Researcher: The target is a Roadblock/LC7 domain-containing protein: MAPSALHWIEKDYSPRRWFAFMIEGVLRGLTDLEGVRVVLLVEQDGFVVHAQPAPLGIDSSVIESWNNLAKKAPSDALSTVVMEGGYLVLKPIQQRVLMTVCERSCNLGNVRRALQNLEWPS

The starting antibody Fv, numbered sequentially along each chain, is: VH: QVQLVQSGAEVKKPGSSVKVSCKASGYSIRYGYIHWVRQAPGQGLEWIGYIIGYSGYEEYNQNFKDKATITADESTNTAYMELSSLRSEDTAFYFCARTDVSSEYWGQGTTVTVSS VL: DIQLTQSPSSLSASVGDRVTMSCKSSQSLGSSFMGFISLAWYQQKPGKAPKLLIYWASKLQSGVPSRFSGSGSGTDFTLTISSLQPEDIATYYCHQYRYGNTFGGGTKLEIK

Modeller: The structures and binding effects here, however plausible, are computed rather than measured.

Researcher: How do heavy-chain Y54R, V101T and S102D affect binding strength?

Modeller: Predicted strength falls sharply, so the start remains the baseline. Originally, heavy-chain Y54 rests on target F47 and V49, while heavy-chain V101 meets target V48 and I58, and heavy-chain S102 grazes I58. The variant cannot be placed reliably, leaving the cause unclear.

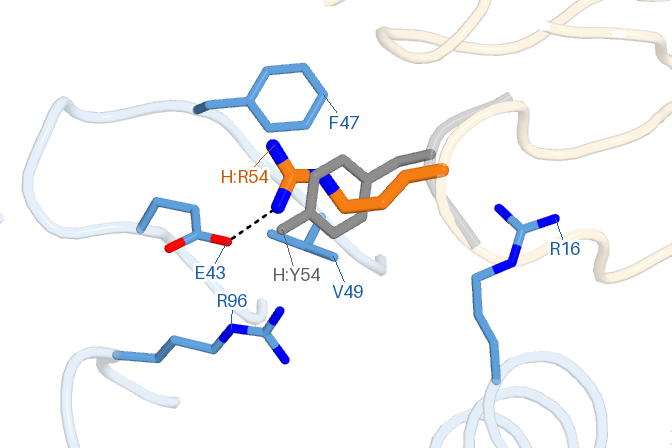
Heavy-chain Y54R near target E43, F47 and V49, with the old side chain gray, the new orange and target residues blue. The close-ups each come from a single predicted structure, whose polar contacts are dashed; some don't hold up in repeat predictions, and the text doesn't count them.

Researcher: Do heavy-chain Y31R, V101T and S102D cost us any binding?

Modeller: Predicted binding roughly holds, and the baseline stays. Heavy-chain R31 keeps the tyrosine's contact with target F47 and adds a salt bridge to D45. Heavy-chain T101 additionally reaches target G57 and I63. Heavy-chain D102 hydrogen-bonds to target S60 but sits near D59, where repulsion may offset the gains.

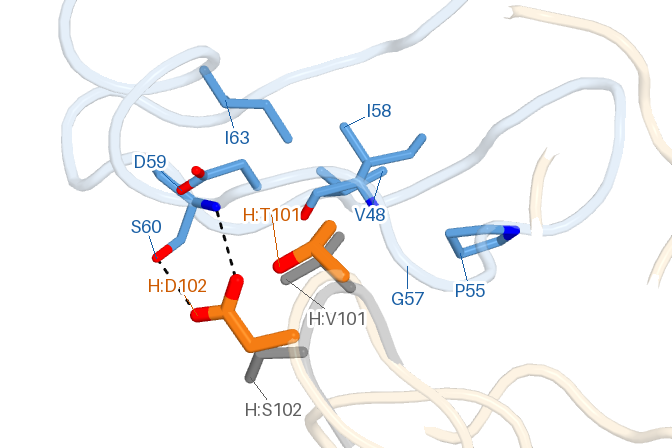
Heavy-chain V101T and S102D near target I58, D59 and S60.

Researcher: Is binding increased, decreased or unchanged by heavy-chain S55R and V101P with light-chain F36R?

Modeller: Greatly decreased in the prediction, so none is kept. No dependable pose emerges. Proline could disturb the backbone hydrogen bond between heavy-chain V101 and target I58. Arginine may also fit poorly where light-chain F36 meets hydrophobic target V38, W66 and V101, or where heavy-chain S55 skims positive target R16 and R17.

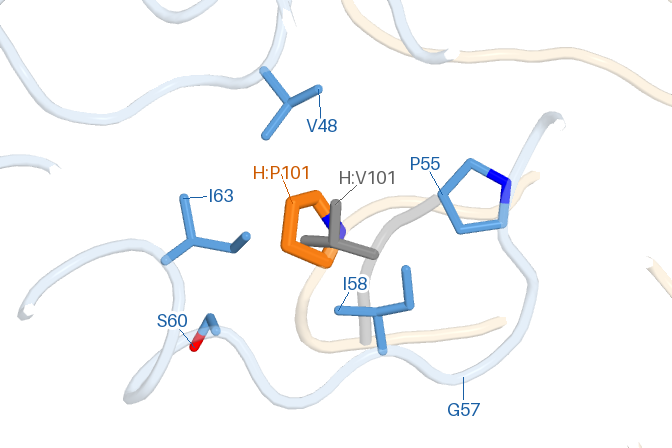
Heavy-chain V101P near target V48, G57 and I58.

Researcher: Is the binder improved by heavy-chain S55G and light-chain R98F?

Modeller: It appears not; predicted binding is far worse, and the baseline stands. Heavy-chain S55 makes little contact, and light-chain R98 sits near the like-charged target R37. Removing that charge looks helpful, so the old contacts do not explain the result, and the new pose is uncertain.

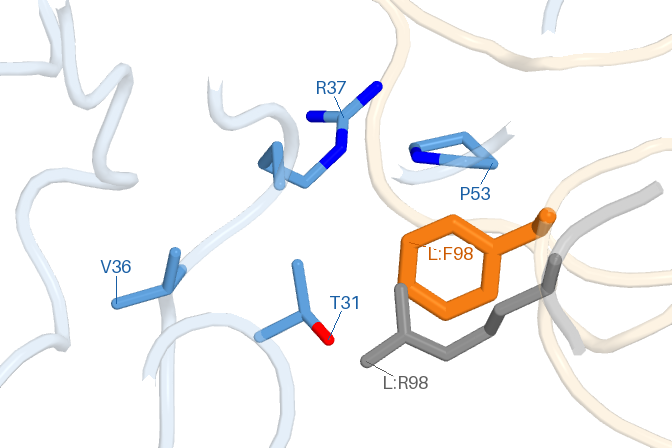
Light-chain R98F near target T31, R37 and P53.

Researcher: What is the impact of light-chain F33D, M34L and F36M?

Modeller: Predicted binding strength increases, and all three enter the baseline. Light-chain D33 stays against target G85 and gains a backbone hydrogen bond to E103, despite their like charges. Light-chain L34 trades target M83 for G85, G86, C102 and E103. Light-chain M36 keeps target V101 while exchanging V38 and W66 for R37. Light-chain S31 and S32 also gain hydrogen bonds, suggesting the whole CDR-L1 loop sits better.

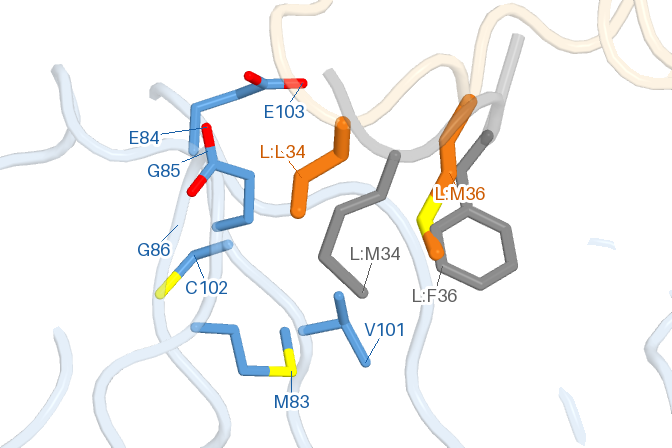
Light-chain M34L and F36M near target M83, G85, V101 and E103.

Researcher: Is there a binding cost to heavy-chain Y31Q, Y33G and Y54N?

Modeller: Yes, a large predicted loss, so they are dropped. Heavy-chain Y31 and Y54 cover target F47, and heavy-chain Y33 contacts target A54 and P55 while hydrogen-bonding to the A51 backbone. Removing three rings plausibly strips away too much packing, though no trustworthy pose confirms it.

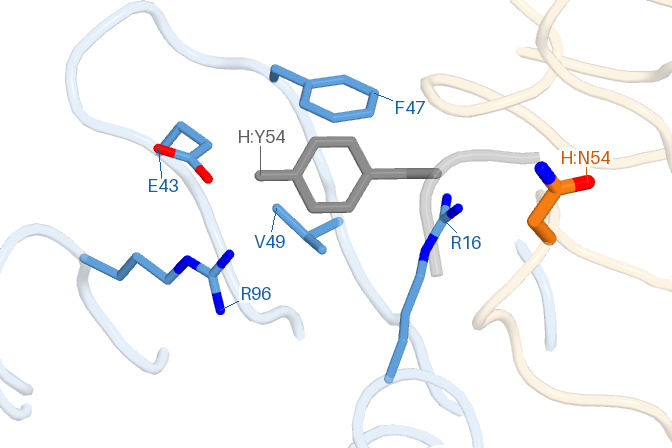
Heavy-chain Y54N, overlaid on the earlier design's pose, near target F47, V49 and R96.

Researcher: How would you classify heavy-chain Y31W and V101S with light-chain S31D?

Modeller: Predicted binding is greatly decreased; the baseline stays. Heavy-chain Y31 touches target F47, heavy-chain V101 lies against target V48, I58 and S60, and light-chain S31 has a backbone hydrogen bond to target R37. Serine may sacrifice valine's hydrophobic packing, but the variant's placement is unresolved.

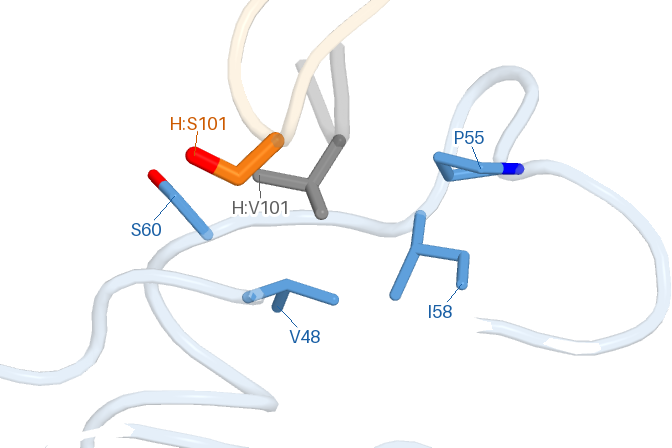
Heavy-chain V101S, overlaid on the earlier design's pose, near target V48 and I58.

Researcher: Do heavy-chain S55Y and T99F with light-chain Y97V improve the binder?

Modeller: Apparently not; modelled binding worsens greatly, and none carries forward. Previously marginal positions gain contacts: heavy-chain Y55 with target R16, A20, V49 and H50, and heavy-chain F99 with target P55. However, light-chain V97 trades target P53 and L56 for A54 and P55, and heavy-chain Y54 loses target F47 and V49. The added bulk may displace more useful packing.

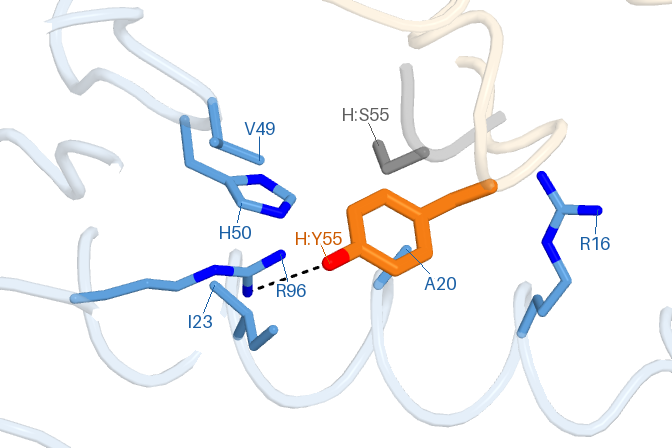
Heavy-chain S55Y near target R16, A20, V49 and H50.

Researcher: What do heavy-chain Y31R, G53P and Y54R do to binding strength?

Modeller: It is predicted to increase, making this the baseline. Heavy-chain R31 and R54 both retain target F47. The latter gives up target V49 and R96 but forms a salt bridge with E43. Heavy-chain P53 adds a backbone hydrogen bond to target R16, where glycine has no steady contact. Arginine plausibly suits an aromatic patch bordered by acids. Y54R also appears in the first trial, so its value seems to depend on the accompanying changes.

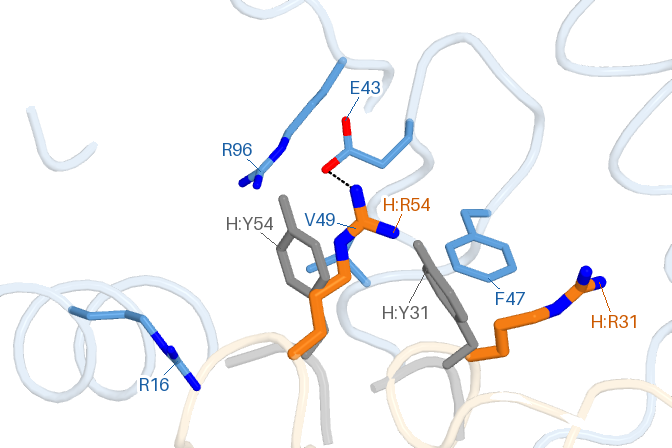
Heavy-chain Y54R and Y31R near target E43, F47 and V49.

Researcher: Do we lose binding with heavy-chain Y33S plus light-chain L34F and R98Y?

Modeller: Yes, the expected loss is large, so the baseline holds. The changes put at risk heavy-chain Y33's contacts with target A51 and A54, light-chain L34's fit around target G85 and C102, and light-chain R98's hydrogen bond to the target T31 backbone. Without a reliable pose, the culprit is unknown.

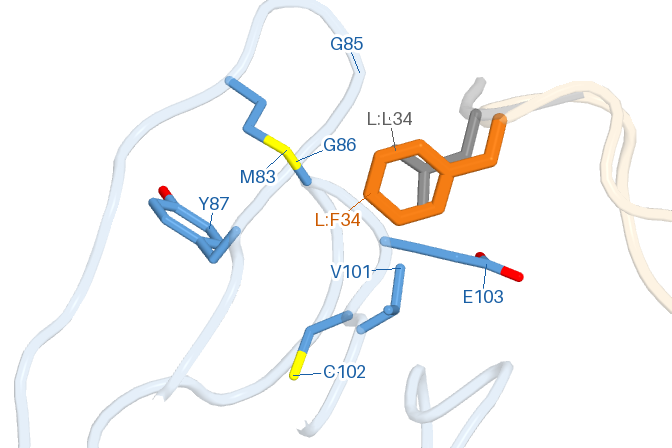
Light-chain L34F near target G85, G86, C102 and E103.

Researcher: Does binding rise, fall or hold with heavy-chain I52K and light-chain S32F?

Modeller: It falls steeply in the prediction, and both are dropped. Heavy-chain K52 swaps packing against target H50 for a salt bridge with E24. Light-chain F32 loses serine's hydrogen bond to target E103, and light-chain D33 loses its own. The new charge pair apparently cannot compensate.

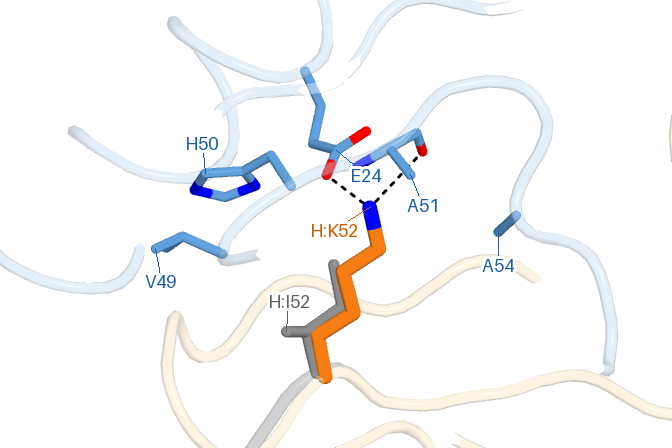
Heavy-chain I52K near target E24 and H50.

Researcher: Is the binder better with heavy-chain G32A and H35Y?

Modeller: It appears so; predicted binding improves, and both join the baseline. Heavy-chain A32 brushes target F47, where glycine has no steady contact, and heavy-chain Y35 sits against target P55, which histidine only grazes. Heavy-chain Y33 also gains target F47 and a hydrogen bond to the V48 backbone. The pair may fill spare room and settle CDR-H1.

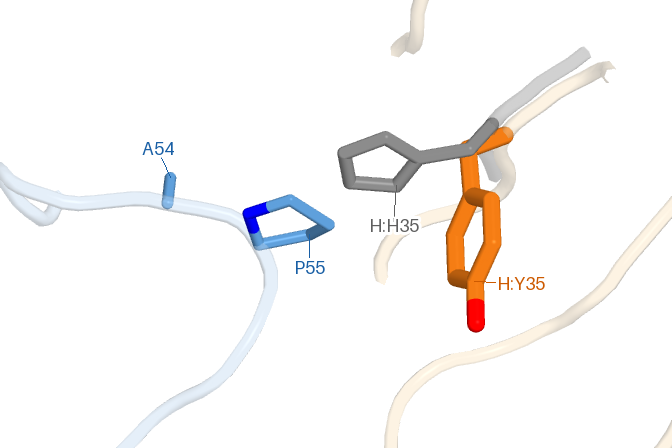
Heavy-chain H35Y near target A54 and P55.

Researcher: How does binding respond to heavy-chain R54Y with light-chain D33F and R98E?

Modeller: Computed strength decreases greatly, so the baseline stays. Heavy-chain Y54 hydrogen-bonds to target E43 and R96 but lacks arginine's salt bridges, which now reach both E43 and D45. Light-chain F33 exchanges its bond to target E103 for wider packing, and light-chain E98, previously a marginal contact, pairs with target R37. Heavy-chain Y33 and Y35 also lose contacts, and the losses may outweigh the gains.

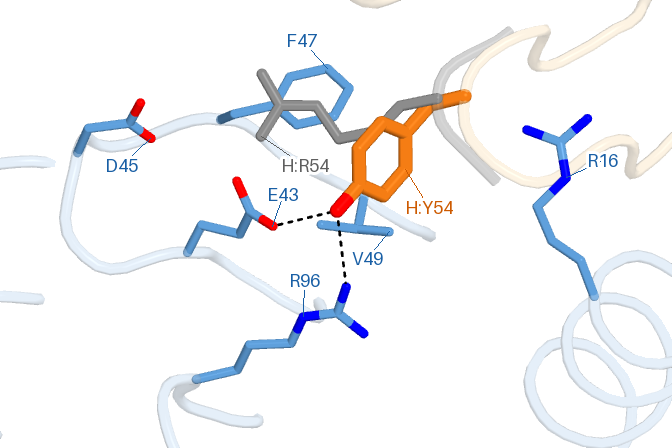
Heavy-chain R54Y near target E43, D45 and F47.

Researcher: Do heavy-chain R31K and light-chain N101T cost anything?

Modeller: Yes, predicted binding weakens, and neither is kept. Heavy-chain K31 retains target F47 but loses the baseline's salt bridge to D45, perhaps lacking arginine's reach. Light-chain T101 loses asparagine's hydrogen bond to the target A54 backbone. Either could matter.

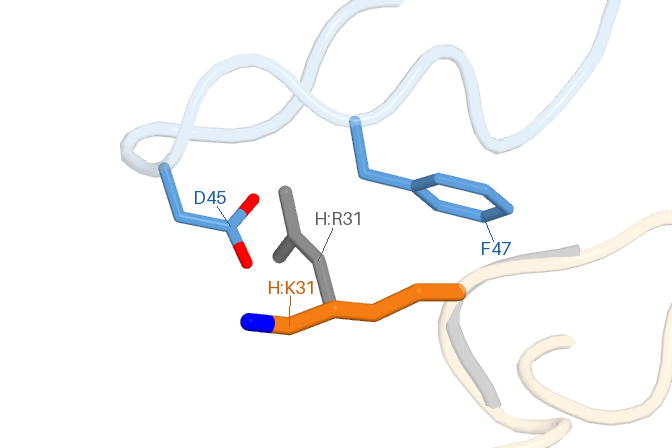
Heavy-chain R31K near target D45 and F47.

Researcher: How would you classify heavy-chain Y33W and P53W with light-chain W56V?

Modeller: Predicted binding is sharply decreased, and the baseline stands. Heavy-chain W33 adds packing but loses tyrosine's hydrogen bond to target A51, while heavy-chain W53 keeps the backbone bond to target R16. Light-chain V56 loses target V38, P53 and the hydrogen bond to G57. Heavy-chain Y35 also leaves target P55, suggesting a disturbed fit across both chains.

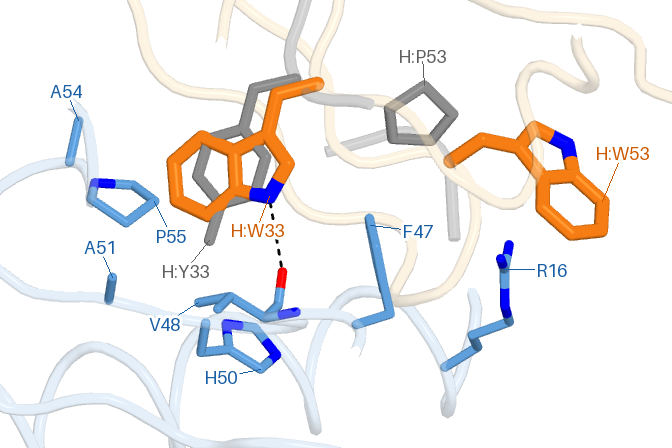
Heavy-chain Y33W and P53W near target R16, F47, A51 and P55.

Researcher: Which design is best overall?

Modeller: It combines heavy-chain Y31R, G32A, H35Y, G53P and Y54R with light-chain F33D, M34L and F36M. Its interface is confidently modelled, and it is predicted to bind far better than the start: VH: QVQLVQSGAEVKKPGSSVKVSCKASGYSIRRAYIYWVRQAPGQGLEWIGYIIPRSGYEEYNQNFKDKATITADESTNTAYMELSSLRSEDTAFYFCARTDVSSEYWGQGTTVTVSS VL: DIQLTQSPSSLSASVGDRVTMSCKSSQSLGSSDLGMISLAWYQQKPGKAPKLLIYWASKLQSGVPSRFSGSGSGTDFTLTISSLQPEDIATYYCHQYRYGNTFGGGTKLEIK

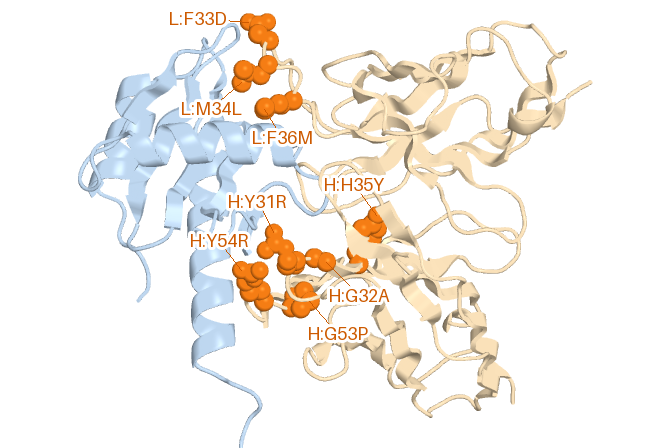
The final complex, with the target pale blue, the binder pale orange and side chains differing from the start as orange spheres.

Researcher: What does this target want from a binder?

Modeller: The predictions favor arginines at heavy-chain 31 and 54, covering target F47 while pairing with E43 and D45. They favor tyrosines at heavy-chain 33 and 35 against target P55, and hydrophobic packing from heavy-chain I52 and V101 and light-chain W56 and Y97 along target V49 to D59. Around target G85 and V101 to E103, they prefer light-chain L34 and M36 beside small hydrogen-bonding residues. Heavy-chain Y57, E58 and E59 engage the target helix bearing R17 and R28, though no trial varies them.

The predictions disfavor combinations that strip interface aromatics, or add bulk or salt bridges at the expense of existing packing and hydrogen bonds. Because every trial combines changes, each single-position preference remains an inference.